The target is a polymerase beta nucleotidyltransferase domain-containing protein from Planctomycetota: MAAELNQDILKTINAYLNVLREHHLSFESVWLFGSFAENRAFEDSDIDIAMVMTGVENKFYKELELTKYRRGVDSRIEPHIINADDIDSPLYKEVTKRGIRIA

The starting design is a 72-residue minibinder: MSAVERALRYLRSIREKVKAGKIDRREYKEEKKKLIEKLSRMPLSREEKRALKDMFLYVRDANEEMEERRRQ

The predicted pose of the binder on its target:
Amino acid sequence: MAAELNQDILKTINAYLNVLREHHLSFESVWLFGSFAENRAFEDSDIDIAMVMTGVENKFYKELELTKYRRGVDSRIEPHIINADDIDSPLYKEVTKRGIRIA
Amino acid sequence: MSAVERALRYLRSIREKVKAGKIDRREYKEEKKKLIEKLSRMPLSREEKRALKDMFLYVRDANEEMEERRRQ
């Protein structure tokens, strides 16, 4: 059932966020988006998570750091960074319109 | 061949050198840094970013395995 899959996904996302917090990483907000948020995911679909953060100078470096922490949690997790001061980004518009706020 | 495909091929070759013990730590870090800076200036699709990030992590995993073997 879709509700059960959402609960398992939510548990996985929260476990990932706890790992990030243990490593002293913080974020303004966290959004699930993409196929899992739109209830069209397959079992092997990416779990797309957008993280709104401040003070990120190089998004790719930071995304790589975030991605390494999915190890031991769920390899489907795909983090994406949105700079808090970049409200014009297409990703920000997508997640605020069609995403699900997790934190 | 696209810049993303060249980067993926390059990372694969670095991974093989790491597995073979044929790259020193300074060279590995320098090559990684240069590539990340280049990629950060590119308009990458979500699929391209995922493929690149996966390959960087495969290389890191190989390096960590080699370091663990040395400690044992």
């Amino acid at each position: 059932m879709a509700a059960e899959l959402n609960q398992d996904i939510l548990k996985t996302i929260n476990a990932y966020l706890n790992v990030l917090r243990e490593h002293h990483l913080s974020f303004e907000s966290v959004w699930l988006f993409g196929s899992f948020a739109e209830n069209r995911a397959f079992e092997d679909s990416d779990i797309d998570i957008a993280m709104v953060m401040t003070g990120v100078e190089n998004k790719f470096y930071k995304e790589l750091e975030l991605t390494k922490y999915r190890r031991g949690v769920d390899s489907r997790i795909e983090p994406h960074i949105i700079n808090a001061d970049d409200i014009d980004s297409p990703l920000y518009k997508e997640v605020t319109k069609r995403g699900i706020r997790i934190a | 061949m696209s810049a993303v495909e060249r980067a993926l091929r390059y990372l694969r070759s670095i991974r093989e050198k790491v597995k073979a013990g044929k790259i020193d730590r300074r060279e590995y870090k320098e090559e990684k840094k240069k590539l990340i800076e280049k990629l950060s200036r590119m308009p990458l699709s979500r699929e391209e970013k995922r493929a690149l990030k996966d390959m960087f992590l495969y290389v890191r995993d190989a390096n960590e395995e080699m370091e663990e073997r040395r400690r044992q």

The site centers on a target helix carrying hydrophobic F60, Y61 and L64, along with E63, T67 and K68. Nearby are N58, R71 and the acidic D46, D48 and E78. The binder meets this surface with its second and third helices. All structures and outcomes here are computed, with each effect reflecting how a model rates the predicted interface, and none is measured.

The first candidate changes S to G at position 40, in the binder's second helix, where the serine hydrogen bonds to the target's N58. Predicted affinity is much higher. The glycine only grazes N58 and F60, but the binder's I36 gains a backbone hydrogen bond to N58. Removing the side chain may let the helix settle more favorably. G40 is carried forward.

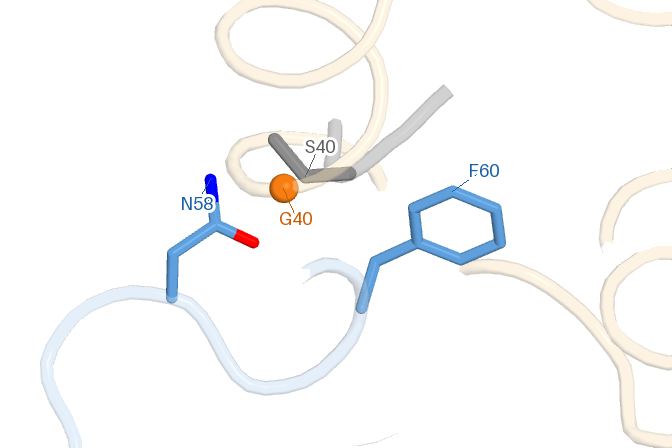
S to G at position 40 near the target's N58 and F60, with the old side chain gray, the new one orange and target residues blue. Here and below, any dashes link polar atoms that lie close in one sampled model; the text follows the consensus of the predictions, so the two can differ.

Next come K to G at position 53 and F to W at position 56, in the third helix. The lysine lies against the target's F60, E63 and L64, forms salt bridges with E63 and E78, and hydrogen bonds to the P79 backbone. The phenylalanine rests on F60 and L64. This candidate comes out far behind in the prediction, with no reliable placement on the target. Glycine could leave a hole, and tryptophan could crowd its neighbors.

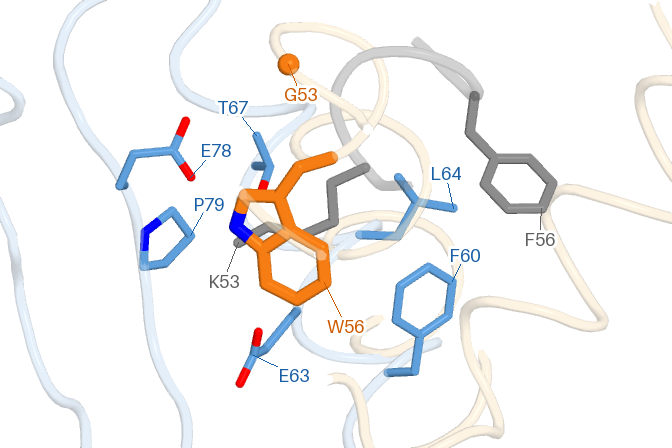
K to G at position 53 and F to W at position 56, overlaid on the earlier pose with the target's F60, E63, L64 and E78.

Another candidate pairs L to F at position 52 with R to A at position 60. The leucine touches the target's F60, while the arginine leans on K68, close to the positive charges of both K68 and R71. Predicted affinity is much lower, and the model cannot settle on a complex. The larger ring may not fit, though the two mutations cannot be judged separately.

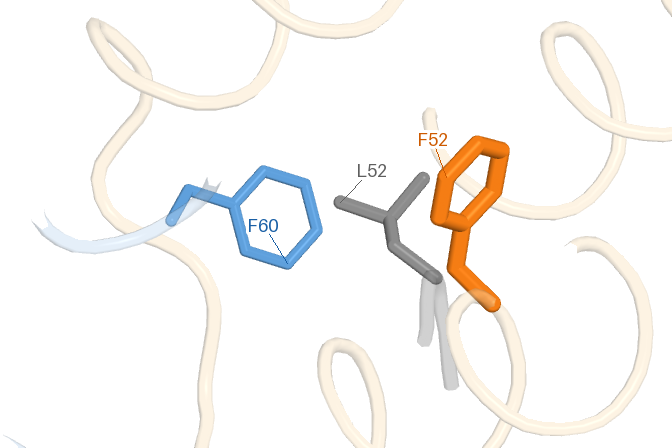
L to F at position 52, beside the target's F60.

That same arginine changes in the next candidate, R to Q at position 60, alongside L to A at position 39, where the leucine contacts the target's F60. The pair comes out ahead in the prediction. The alanine still reaches F60, which the binder's L44 and K49 now touch too, and the glutamine just brushes K68. Less charge repulsion or closer packing could be responsible. Both mutations stay.

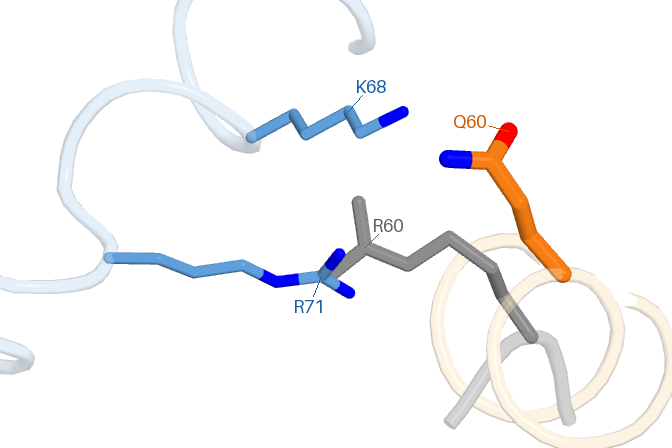
R to Q at position 60, near the target's K68 and R71.

Three mutations follow: I to L at position 23, K to I at position 53 and D to E at position 54. Position 23 is in a loop with no lasting target contact, the aspartate skims the target's R70, and the lysine makes the packing and polar contacts described above. Predicted affinity is higher. I53 nestles against the target's F60, E63, L64 and T67, while L23 and E54 make no consistent contact. The binder's R46 trades the target's H80 and E94 for salt bridges with D46, D48 and E78. Hydrophobic packing may make up for the lysine's lost bonds, but no mutation is isolated. All three join the best design so far.

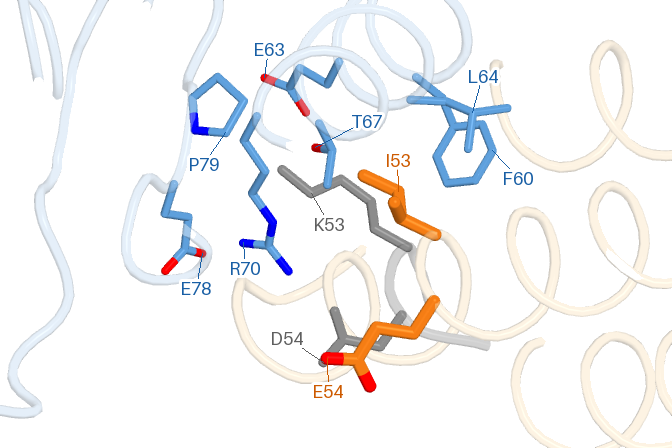
K to I at position 53 and D to E at position 54, with the target's F60, E63, L64, T67, R70 and E78.

The next pair is L to R at position 52, which touches the target's F60, and D to G at position 61, which forms a salt bridge with its R71. The prediction puts this candidate far behind and offers no dependable pose. Burying a charge beside F60 could be costly, as could losing the salt bridge.

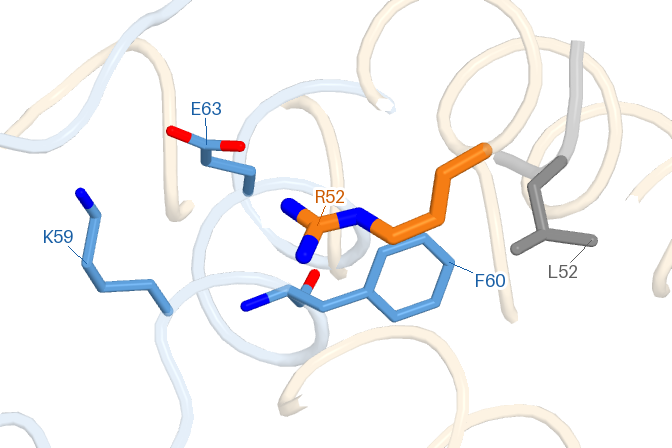
L to R at position 52, overlaid on the earlier pose with the target's K59, F60 and E63.

Then come I to L at position 36, A to V at position 39 and E to Y at position 64. Besides its backbone bond, the isoleucine contacts the target's F60 and Y61. The alanine touches F60, and the glutamate pairs with K68. Predicted affinity is far lower, and the binder's position becomes uncertain. Altered packing or the missing charge might explain it.

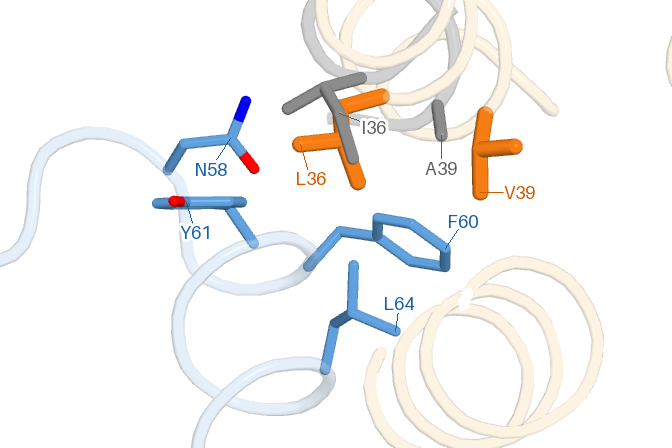
I to L at position 36 and A to V at position 39, overlaid on the earlier pose with the target's N58, F60, Y61 and L64.

A single mutation, I to F at position 53, replaces the side chain lying among the target's F60, E63, L64 and T67. It comes out far behind in the prediction, without a convincing pose. Since this spot accommodates both lysine and isoleucine, a broad, rigid ring is probably the wrong shape.

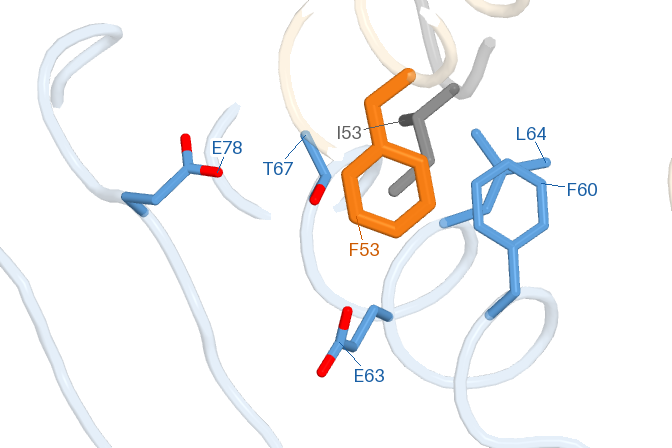
I to F at position 53, among the target's F60, E63, L64, T67 and E78.

The following candidate combines R to N at position 46, F to I at position 56 and Q to D at position 60. The arginine bridges to the target's D46, D48 and E78, the phenylalanine covers F60 and L64, and the glutamine lightly touches L64 and K68. Predicted affinity is much lower, and no trustworthy complex emerges. Losing the positive charge and losing the ring are both plausible causes.

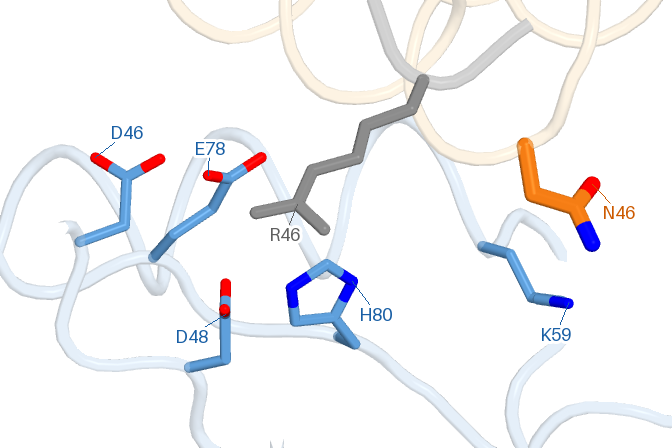
R to N at position 46, overlaid on the earlier pose with the target's D46, D48, E78 and H80.

R to T at position 50 replaces an arginine that pairs with the target's D46 and E78. In the prediction, the candidate falls far behind. Threonine manages a hydrogen bond to E78, but the salt bridges are gone, as are those from the binder's R46 to the same residues. This acidic patch seems to need a long, positively charged partner.

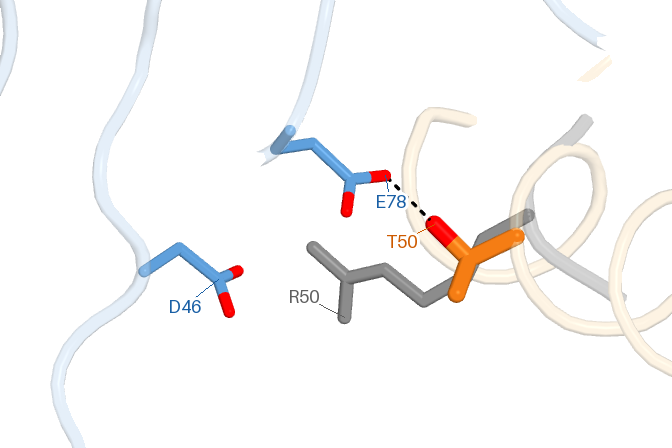
R to T at position 50, facing the target's D46 and E78.

With L to W at position 57, the residue changing is one that rests on the target's L64 and K68. Predicted affinity is lower by a wide margin. Tryptophan keeps those contacts and adds a hydrogen bond to the L64 backbone. However, the binder's L44 and K49 leave the target's F60, and its R46 loses E78. The bulky ring may gain locally while displacing the rest of the interface.

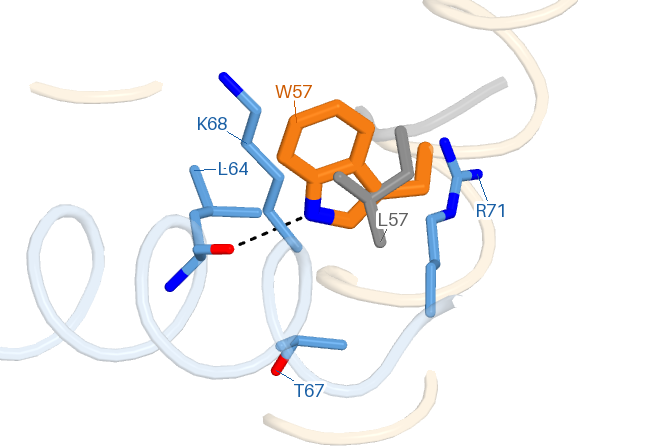
L to W at position 57, beside the target's L64, T67, K68 and R71.

D to N at position 61 alters the binder's salt bridge partner for the target's R71. This candidate comes out far behind in the prediction. Asparagine still hydrogen bonds to R71, and the binder's E64 picks up a salt bridge there, but its R46 loses the target's D46 and E78. Because aspartate and asparagine are so similar in shape, the charge is probably what matters.

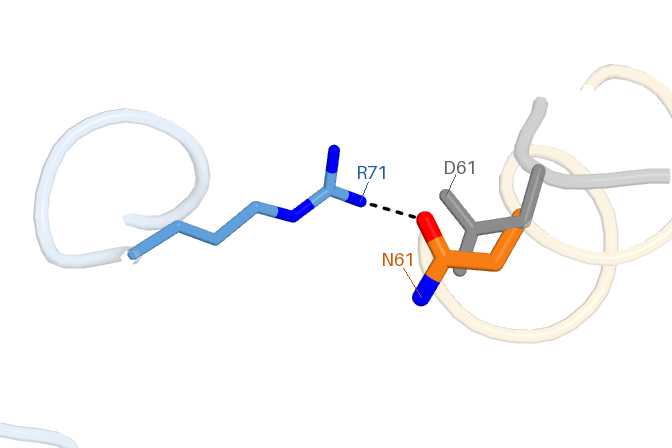
D to N at position 61, facing the target's R71.

I to V at position 36 shortens a side chain touching the target's F60 and Y61. Predicted affinity is essentially unchanged. Valine keeps Y61 and the backbone bond to N58 but no longer reaches F60, suggesting that this particular contact is dispensable. The best design so far retains isoleucine.

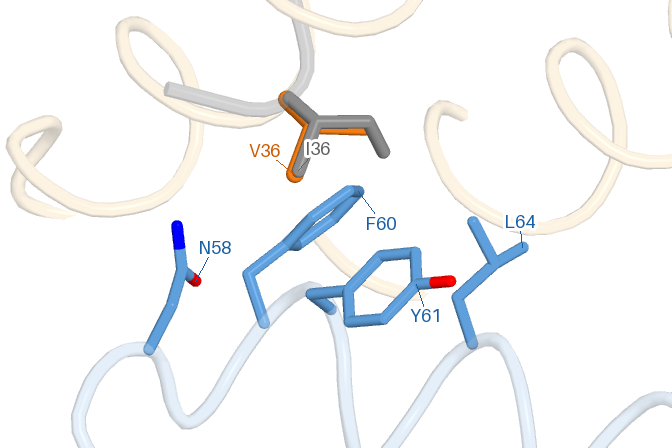
I to V at position 36, near the target's N58, F60, Y61 and L64.

Y to D at position 10 falls in the binder's first helix, where the tyrosine has no regular contact with the target. The candidate comes out ahead in the prediction. The aspartate makes no such contact either, so the interface contacts do not explain the gain. D10 is kept.

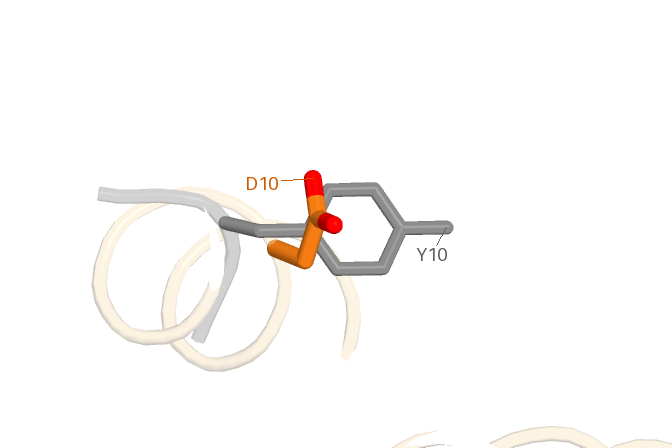
Y to D at position 10, with no target residue close enough to show.

Another pair is K to T at position 49 and R to P at position 50. The lysine lies along the target's F60 and E63, forming a salt bridge with the latter, and the arginine pairs with D46 and E78. Predicted affinity is much lower, and the model finds no secure placement. Both positive charges disappear, and proline may also distort the helix.

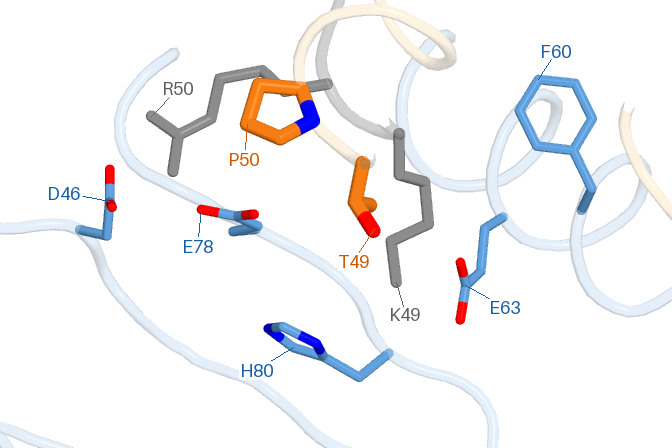
K to T at position 49 and R to P at position 50, overlaid on the earlier pose with the target's D46, F60, E63 and E78.

A further candidate carries A to K at position 39, R to K at position 46 and L to F at position 52. The alanine and leucine touch the target's F60, and the arginine engages D46, D48 and E78. It lands far behind in the prediction, with no well-defined pose. Larger side chains may crowd F60, and lysine may not match arginine's broad hydrogen-bonding reach. Both candidates containing F52 fare poorly, though neither tests it alone.

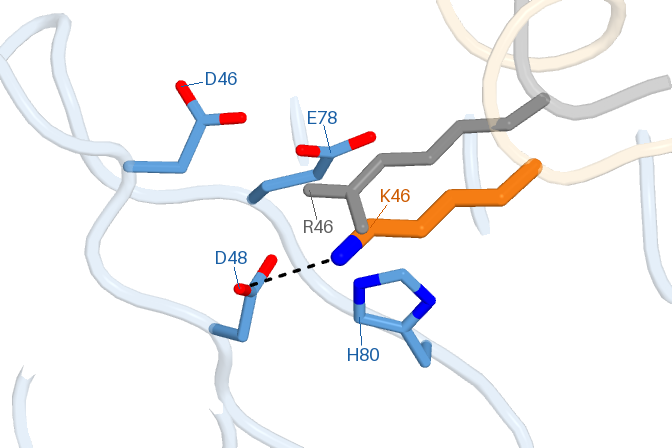
R to K at position 46, near the target's D46, D48, E78 and H80.

The best design overall carries D10, L23, A39, G40, I53, E54 and Q60. Its interface is confidently modelled, and its predicted affinity is much higher than that of the starting design: MSAVERALRDLRSIREKVKAGKLDRREYKEEKKKLIEKAGRMPLSREEKRALIEMFLYVQDANEEMEERRRQ

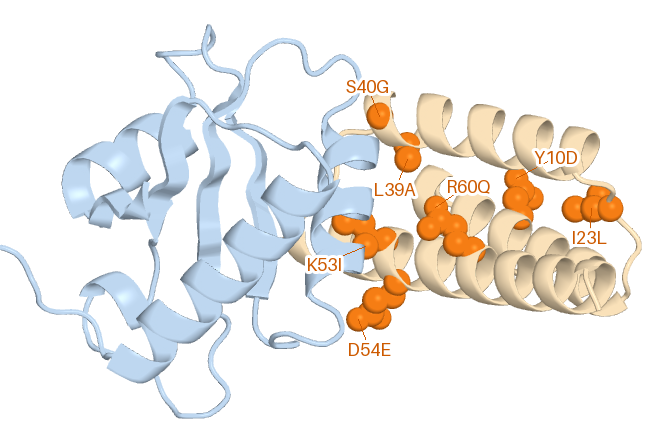
The final complex, with the target pale blue, the binder pale orange and side chains that differ from the start as orange spheres.

For this target, the predictions favor a close-fitting hydrophobic center with complementary charges on either side. The binder's I36, A39, L44, L52, I53, F56 and L57 cover the patch formed by the target's F60, Y61 and L64. Glycine is preferred over serine at binder position 40, and either isoleucine or valine serves at 36. Positions 53 and 57 suit medium-sized aliphatic side chains, and aromatic replacements there are best avoided.

On one side, the predictions favor the binder's R46 and R50 facing the target's D46, D48 and E78, with K49 beside the target's E63. On the other, they favor the binder's D61 and E64 facing the target's R71 and K68, with neutral glutamine at binder position 60. The evidence is clearest at 50 and 61, where trading a salt bridge for a neutral hydrogen bond sharply lowers predicted affinity. For the other charged positions it comes from contacts and combined mutations, so it is less certain.